Scientist: The nanobody covers a patch of helices and loops on an Activator of Hsp90 ATPase homolog 1-like protein from Chitinophaga.

The target sequence is: MSTPGKTTGHTASQGWEIGVRRTFALSPAAAWETLFSQPILGIWLDNEANIAFQKGDTYTTASGITVTVTSVTEVKVIRMKWQQKGQADTSTLQIRVIPAKDKTTISFHHEWLANGAERESMKTYWTHVLDAIGHTLKG

The starting nanobody, numbered sequentially, is: QVQLVESGGGLVQVGGSLRLSCVVSGSVSSLGVMGWYRQAPGKRREMVADISSSGSPYYAGSVKGRFTISRDNAKKTSYLQMNNVKPEDTGVYYCRLLSYGTYWGQGTQVTVSS

In silico complex, binder last:
């Protein structure tokens, strides 16, 4: 789902964006806890991550990615700015947990990516995270 | 080695109550999400309830209002209180722990008879 990013009367431009999602046999609270606890947190952010994921929190990974939490509704959605090392522009990551009957869909949506190559790279990245979640849940 | 041991299964009459327990033994790095799943013959294992490490419970629609999940972290135990049981509650009940991976119990049979 795309939303125009400008309010100044210019033709809306989304930038490059991707979304990937998958449904797991977990409650929304369990899915949220899984995303923001090790080992899954270490896969998508950092093994050393020391961030409470409250609005305004900022963390820079060992690889140079800086995230800044812009909004959070616990067990529903978190939005953060995502800035890779050496880039002036930021992208926006949204993580959602969505009830799906007796299961939960985990959704990664990454907006305002710099170009199509970065879009494909981030699609692969978040798909890998979803795969890792699935492996962790199987034991 | 981590082991999950269920107890409390058995035969129960329709409308009756049964309490299942799941004790985690061995060393775990963290006591994360605990849950209960069930499997009827010929069906897929389905979630019944889970409870977050902070104590937030969640229930499948088919059991909401009749079952209660709780946990006692000091005893490394989760409980499933099954009230007003129905024939469709019959199955093998498995507990699960998420802690740097998934651990499953071996299951306990619950049979609801009329």
């Amino acid at each position: 789902m795309s939303t125009p990013g400008k309010t100044t009367g210019h033709t809306a431009s989304q930038g490059w964006e991707i979304g990937v999602r998958r449904t797991f046999a977990l409650s929304p609270a369990a899915a949220w806890e899984t995303l923001f606890s090790q080992p899954i947190l270490g896969i998508w952010l950092d093994n050393e991550a020391n961030i409470a994921f409250q609005k305004g929190d900022t963390y820079t990974t060992a690889s140079g990615i800086t995230v800044t939490v812009t909004s959070v509704t616990e067990v529903k959605v978190i939005r953060m700015k995502w800035q890779q090392k050496g880039q002036a522009d930021t992208s926006t990551l949204q993580i959602r947990v969505i009830p799906a009957k007796d299961k939960t869909t985990i959704s990664f949506h990454h907006e305002w990516l710099a170009n199509g190559a970065e879009r494909e790279s981030m699609k692969t990245y978040w798909t890998h995270v979803l795969d890792a979640i699935g492996h962790t849940l199987k034991g | 080695q981590v082991q999950l041991v269920e107890s409390g299964g058995g035969l129960v009459q329709v409308g009756g109550s049964l309490r299942l327990s799941c004790v985690v033994s061995g060393s775990v790095s963290s006591l994360g999400v605990m849950g209960w799943y069930r499997q009827a013959p010929g069906k897929r294992r389905e979630m019944v309830a889970d409870i977050s490490s902070s104590g937030s419970p969640y229930y499948a629609g088919s059991v909401k209002g009749r079952f209660t999940i709780s946990r006692d972290n000091a005893k490394k135990t989760s409980y499933l209180q099954m009230n007003n049981v129905k024939p469709e509650d019959t199955g093998v009940y498995y507990c699960r722990l998420l802690s740097y991976g998934t651990y499953w119990g071996q299951g306990t049979q619950v049979t609801v008879s009329s």

What lies in that patch?

Colleague: The target offers a loop and helix spanning Ala25 to Pro39, a loop bearing Lys101 and Asp102, and its C-terminal end. All structures and binding effects here come from computation, and none is an experimental finding.

Scientist: With the starting nanobody as the reference, what about Ser53Val? This CDR2 serine hydrogen-bonds to target Glu33 through both backbone and side chain.

Colleague: Predicted binding is greatly reduced, and no reliable pose emerges. Valine probably suffers from having no hydroxyl to offer the carboxylate.

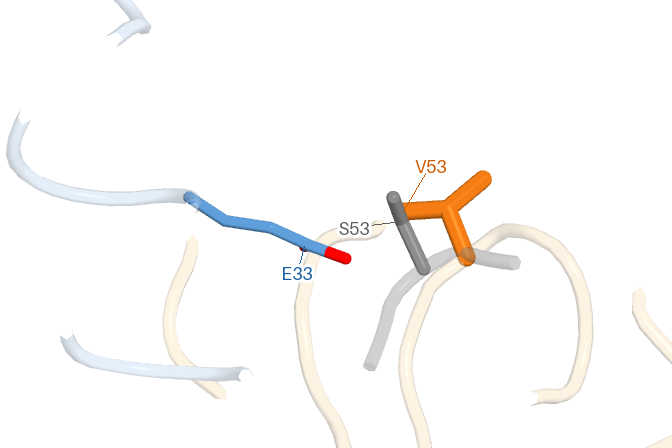
Ser53Val beside target Glu33, with the old side chain gray, the new one orange and target residues blue. Only one of the repeated predictions is pictured each time, with dashes for its possible hydrogen bonds; only those that persist from model to model count as bonds in the text.

Scientist: And Asp50Thr + Ser53Tyr? Besides changing that serine, it replaces a CDR2 aspartate that rests against target Ser27, hydrogen-bonding to its backbone and side chain.

Colleague: The pair is predicted to be severely damaging, leaving the binder's placement uncertain. Both polar attachments change together, so neither can be singled out.

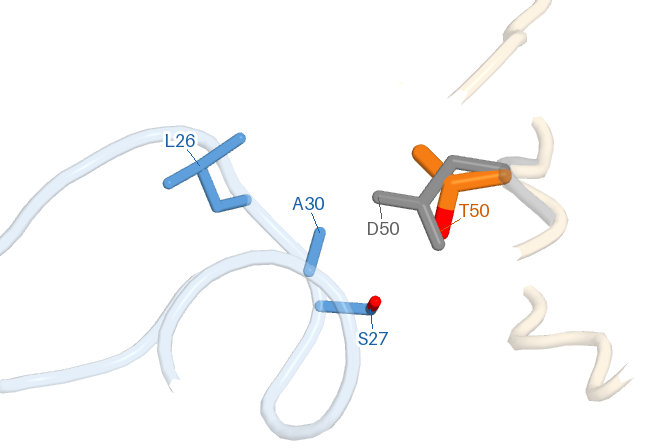
Asp50Thr, overlaid on the earlier pose, with target Leu26, Ser27 and Ala30.

Scientist: In CDR3, Leu98 lies against target Leu137. How does Leu98Phe fare?

Colleague: It is predicted to destabilize the complex, and the pose becomes doubtful. A rigid ring may fit this hydrophobic spot less well than leucine.

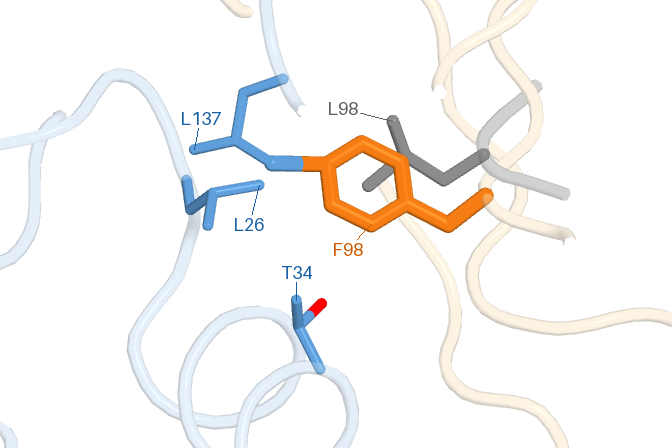
Leu98Phe with target Leu26, Thr34 and Leu137.

Scientist: What about Tyr100Asp, removing a CDR3 ring that contacts target Gln38 and Pro39?

Colleague: Predicted binding is improved, and this candidate becomes the reference. The aspartate only grazes Pro39, while the binder's framework Trp104 gains a hydrogen bond to the backbone of target Lys138. Losing the ring may let the binder settle against the target's C-terminus.

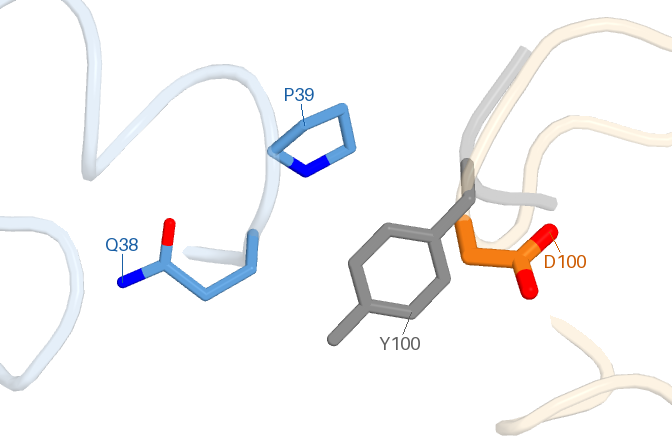
Tyr100Asp with target Gln38 and Pro39.

Scientist: Consider Gly32Tyr + Leu98Phe. The CDR1 glycine just brushes target Glu33, and the leucine meets target Leu137.

Colleague: Together they are predicted to destabilize the complex strongly, with no dependable pose. Leu98Phe was unfavorable alone, and another ring may add crowding.

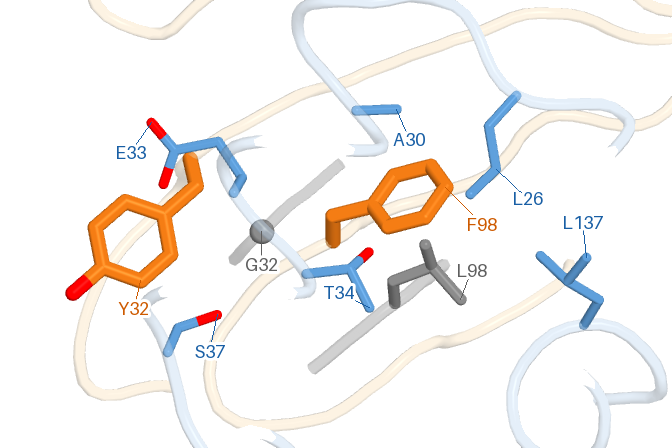
Gly32Tyr + Leu98Phe with target Leu26, Ala30, Glu33, Thr34, Ser37 and Leu137.

Scientist: What does Asp50Gly do, stripping away the side chain that bonds to target Ser27?

Colleague: Predicted binding is sharply reduced, and the model cannot place the binder with confidence. The carboxylate likely anchors it by accepting hydrogen bonds, a role that glycine cannot fill and threonine would fill poorly.

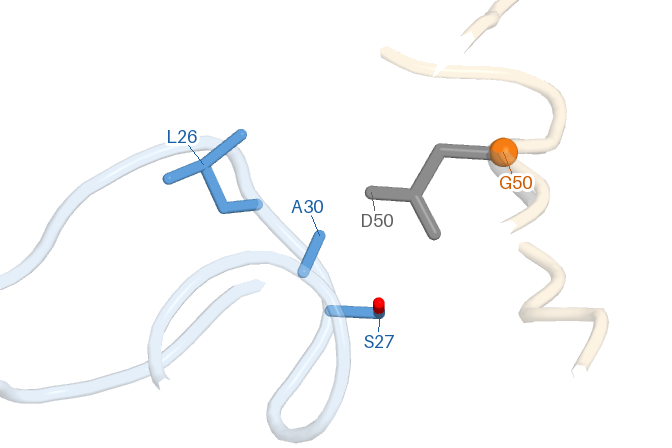
Asp50Gly, overlaid on the earlier pose, with target Leu26, Ser27 and Ala30.

Scientist: Ser99 in CDR3 skims target Gln38 and Pro39. What happens with Ser99Asp?

Colleague: It is predicted to be highly damaging, with no trustworthy pose. Such faint contacts don't explain an effect that large.

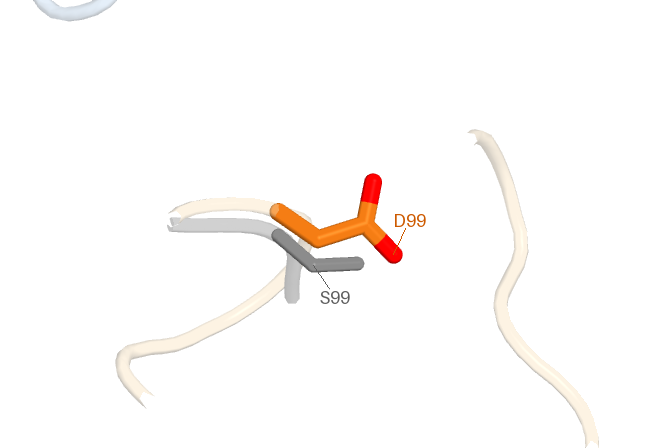
Close-up of Ser99Asp, with no target residue near enough to draw.

Scientist: How about Val33Ile + Ser53Arg? The CDR1 valine sits against target Ala30 and Glu33, and the serine bonds to that glutamate.

Colleague: Predicted binding is much reduced, and the arrangement is unresolved. Arginine could in principle pair with glutamate, but it may be too long here. Isoleucine's share cannot be separated.

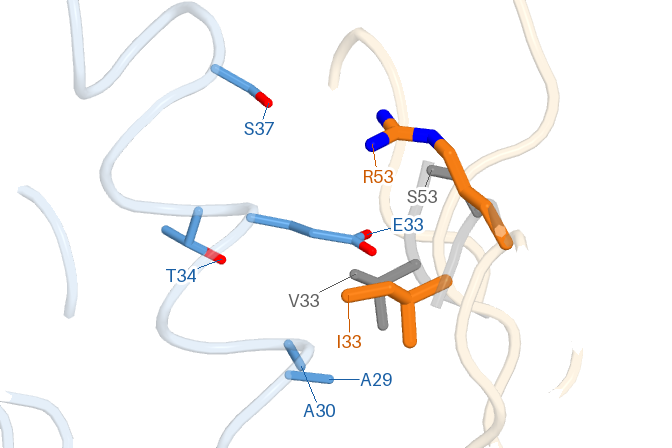
Val33Ile + Ser53Arg with target Ala29, Ala30, Glu33, Thr34 and Ser37.

Scientist: Tyr58 in CDR2 covers target Ser27, Pro28 and Asp102, and hydrogen-bonds to the backbone of target Lys101. What of Tyr58Arg?

Colleague: This replacement is predicted to destabilize the complex greatly, yielding no convincing pose. A flexible, charged chain probably cannot match a flat ring against proline, even with an aspartate nearby.

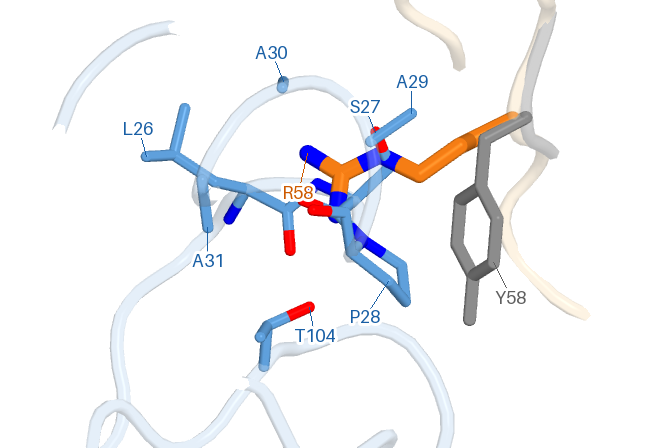
Tyr58Arg, overlaid on the earlier pose, with target Leu26 through Ala31 and Thr104.

Scientist: And Ser53Asn, putting an amide where the hydroxyl meets target Glu33?

Colleague: Predicted binding is reduced. Asn53 makes no lasting target contact, and binder Asp50 loses its packing and backbone bond with target Ser27. Binder Val33 trades packing against Glu33 for a backbone hydrogen bond to it and reaches target Ala29, while binder Leu98 meets target Ala30. Polarity alone seems insufficient without serine's compact shape.

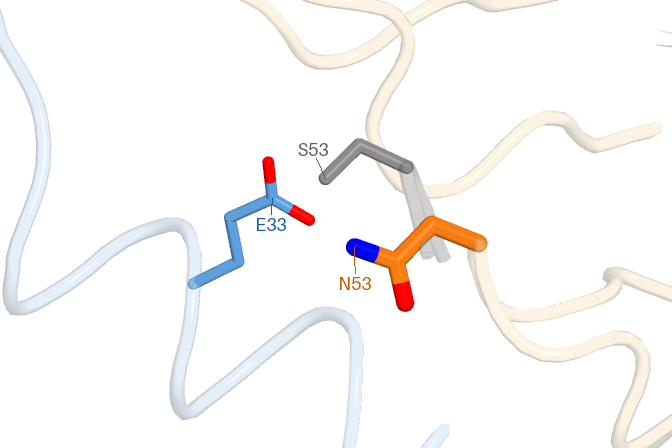
Ser53Asn with target Glu33.

Scientist: What does Gly32Tyr do alone, at the fringe of target Glu33?

Colleague: It is predicted to be very damaging even without Leu98Phe, and no firm pose appears. The loop may need glycine's small size or backbone freedom.

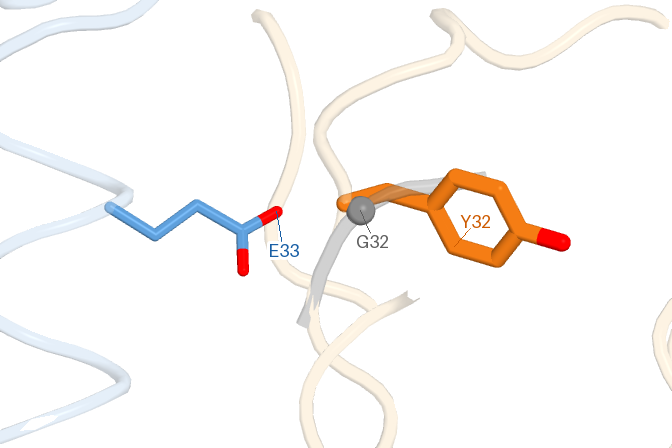
Gly32Tyr, overlaid on the earlier pose, with target Glu33.

Scientist: And Ser53Tyr by itself, exchanging the hydroxyl bonded to target Glu33 for a phenol?

Colleague: Predicted binding is heavily reduced, with the pose left undetermined. Tyrosine probably holds its hydroxyl too far out to reproduce serine's bond.

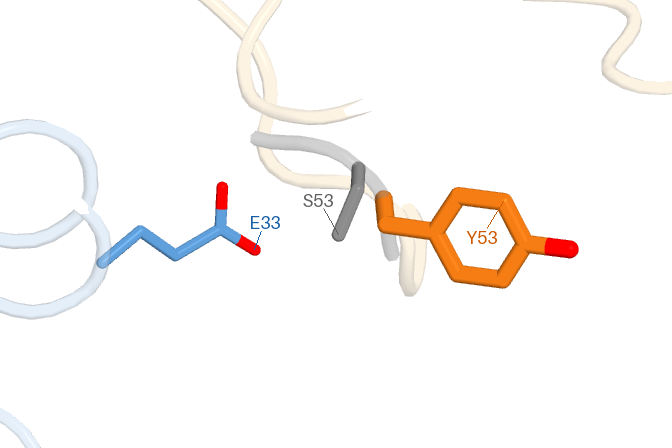
Ser53Tyr with target Glu33.

Scientist: What about Ser53Phe + Tyr59Phe? The serine bonds to target Glu33, while Tyr59 in CDR2 lightly touches target Asp102.

Colleague: The combination is predicted to destabilize the complex severely and gives no credible pose. Losing the serine could account for that, so Tyr59Phe cannot be judged.

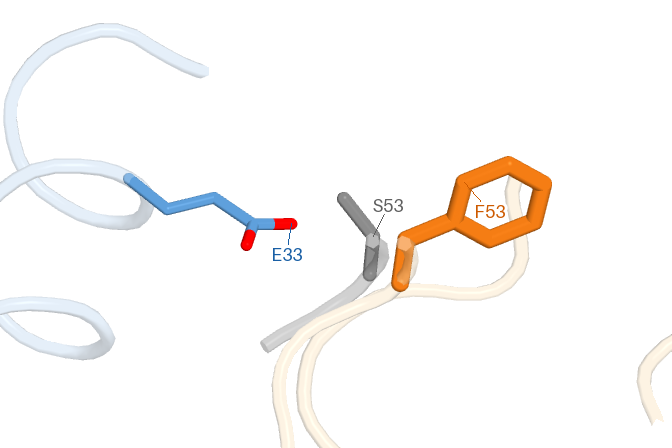
Ser53Phe, overlaid on the earlier pose, with target Glu33.

Scientist: Take Tyr58Glu + Ser99Arg. The tyrosine engages target Ser27, Pro28, Lys101 and Asp102, and the serine grazes target Gln38 and Pro39.

Colleague: Predicted binding is drastically reduced, and the binder's position is unclear. Glutamate removes the ring and may repel Asp102, though Ser99Arg could also contribute.

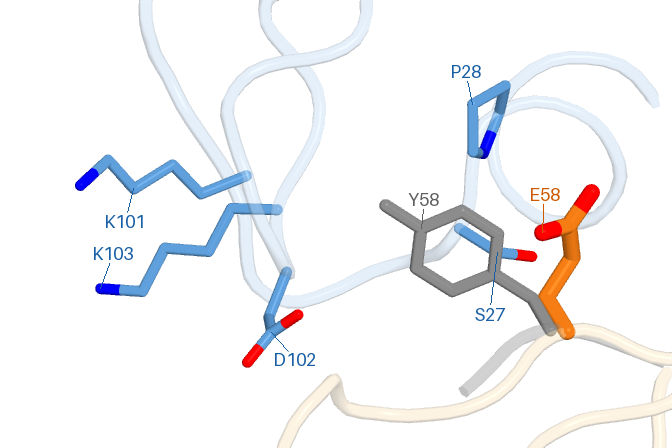
Tyr58Glu with target Ser27, Pro28, Lys101, Asp102 and Lys103.

Scientist: Ser52 in CDR2 has only a glancing contact with target Glu33. How does Ser52Asn do?

Colleague: It is predicted to be strongly advantageous, and joins Tyr100Asp in the reference. Asparagine brushes target Ala29 as well as Glu33. A little more bulk may help, but these light contacts don't explain the size of the gain.

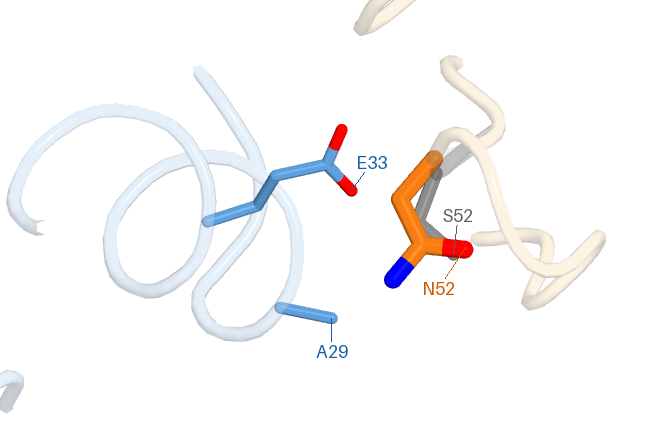
Ser52Asn with target Ala29 and Glu33.

Scientist: And Tyr58Trp + Thr102Asp? The tyrosine covers target Ser27, Pro28 and Asp102 and bonds to Lys101. The binder's CDR3 Thr102 bonds to the backbone of target Thr136 and nestles against Leu137, Lys138 and Gly139.

Colleague: Predicted binding is reduced, and the pose shifts. Tryptophan keeps the packing but not the Lys101 bond, and the new aspartate finds no stable partner. Binder Tyr37 and Asp50 lose their bonds to the backbones of target Ala25 and Ser27. Binder Val33 slides from target Ala30 to Ala29, and binder Leu98 picks up Ala30 and Glu33. Either the larger ring or the lost threonine could drive the movement.

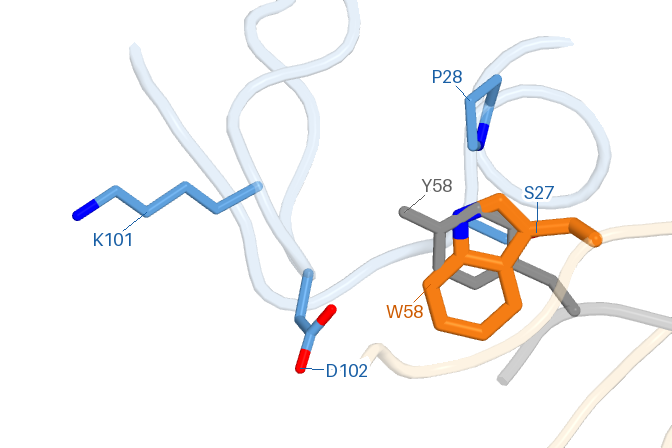
Tyr58Trp with target Ser27, Pro28, Lys101 and Asp102.

Scientist: What about Asn52Thr + Tyr58Phe? The asparagine skims target Ala29 and Glu33, and the tyrosine has its ring contacts and its bond to target Lys101.

Colleague: The pair is predicted to stabilize the complex and becomes the reference. Threonine packs against Ala29, perhaps helped by its methyl group. Phenylalanine still covers target Ser27, Pro28 and Asp102 without the Lys101 bond, suggesting that the ring matters more than the hydroxyl. Neither replacement can take the credit alone.

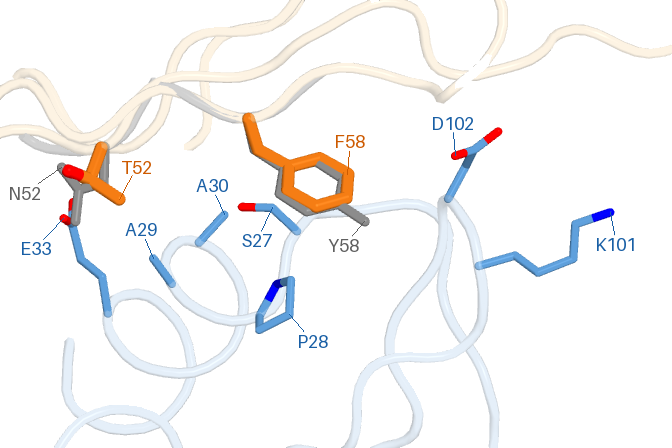
Asn52Thr + Tyr58Phe with target Ser27, Pro28, Ala29, Ala30, Glu33, Lys101 and Asp102.

Scientist: Which candidate is best overall?

Colleague: That one, carrying Ser52Thr + Tyr58Phe + Tyr100Asp relative to the start. Its predicted binding is greatly improved, and its interface is modelled confidently.

Its sequence is: QVQLVESGGGLVQVGGSLRLSCVVSGSVSSLGVMGWYRQAPGKRREMVADITSSGSPFYAGSVKGRFTISRDNAKKTSYLQMNNVKPEDTGVYYCRLLSDGTYWGQGTQVTVSS

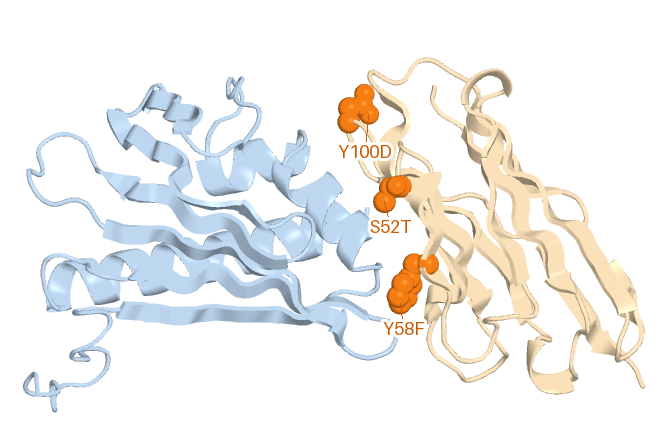
The final complex, with the target pale blue, the binder pale orange and side chains that differ from the start as orange spheres.

Scientist: So what does this target want from a binder?

Colleague: The predictions favor precise polar contacts, with binder Asp50 on target Ser27 and Ser53 on target Glu33. Around them, they favor a modest side chain such as threonine at binder position 52 near target Ala29, and a phenylalanine or tyrosine ring at 58 over target Pro28.

In the final model, binder Val33 meets target Ala30 and Glu33, Tyr37 and Met47 hold target Ala25 and Leu26, and Ala60 and Gly61 meet target Asp102. At the target's C-terminal end, binder Leu98 supplies aliphatic packing, while Arg96, Thr102 and Trp104 hydrogen-bond to backbone. Aspartate is preferred to tyrosine at binder position 100.

The predictions argue against rings at binder positions 32 and 98, charged side chains at 58 and 99, and giving up Asp50 or Ser53.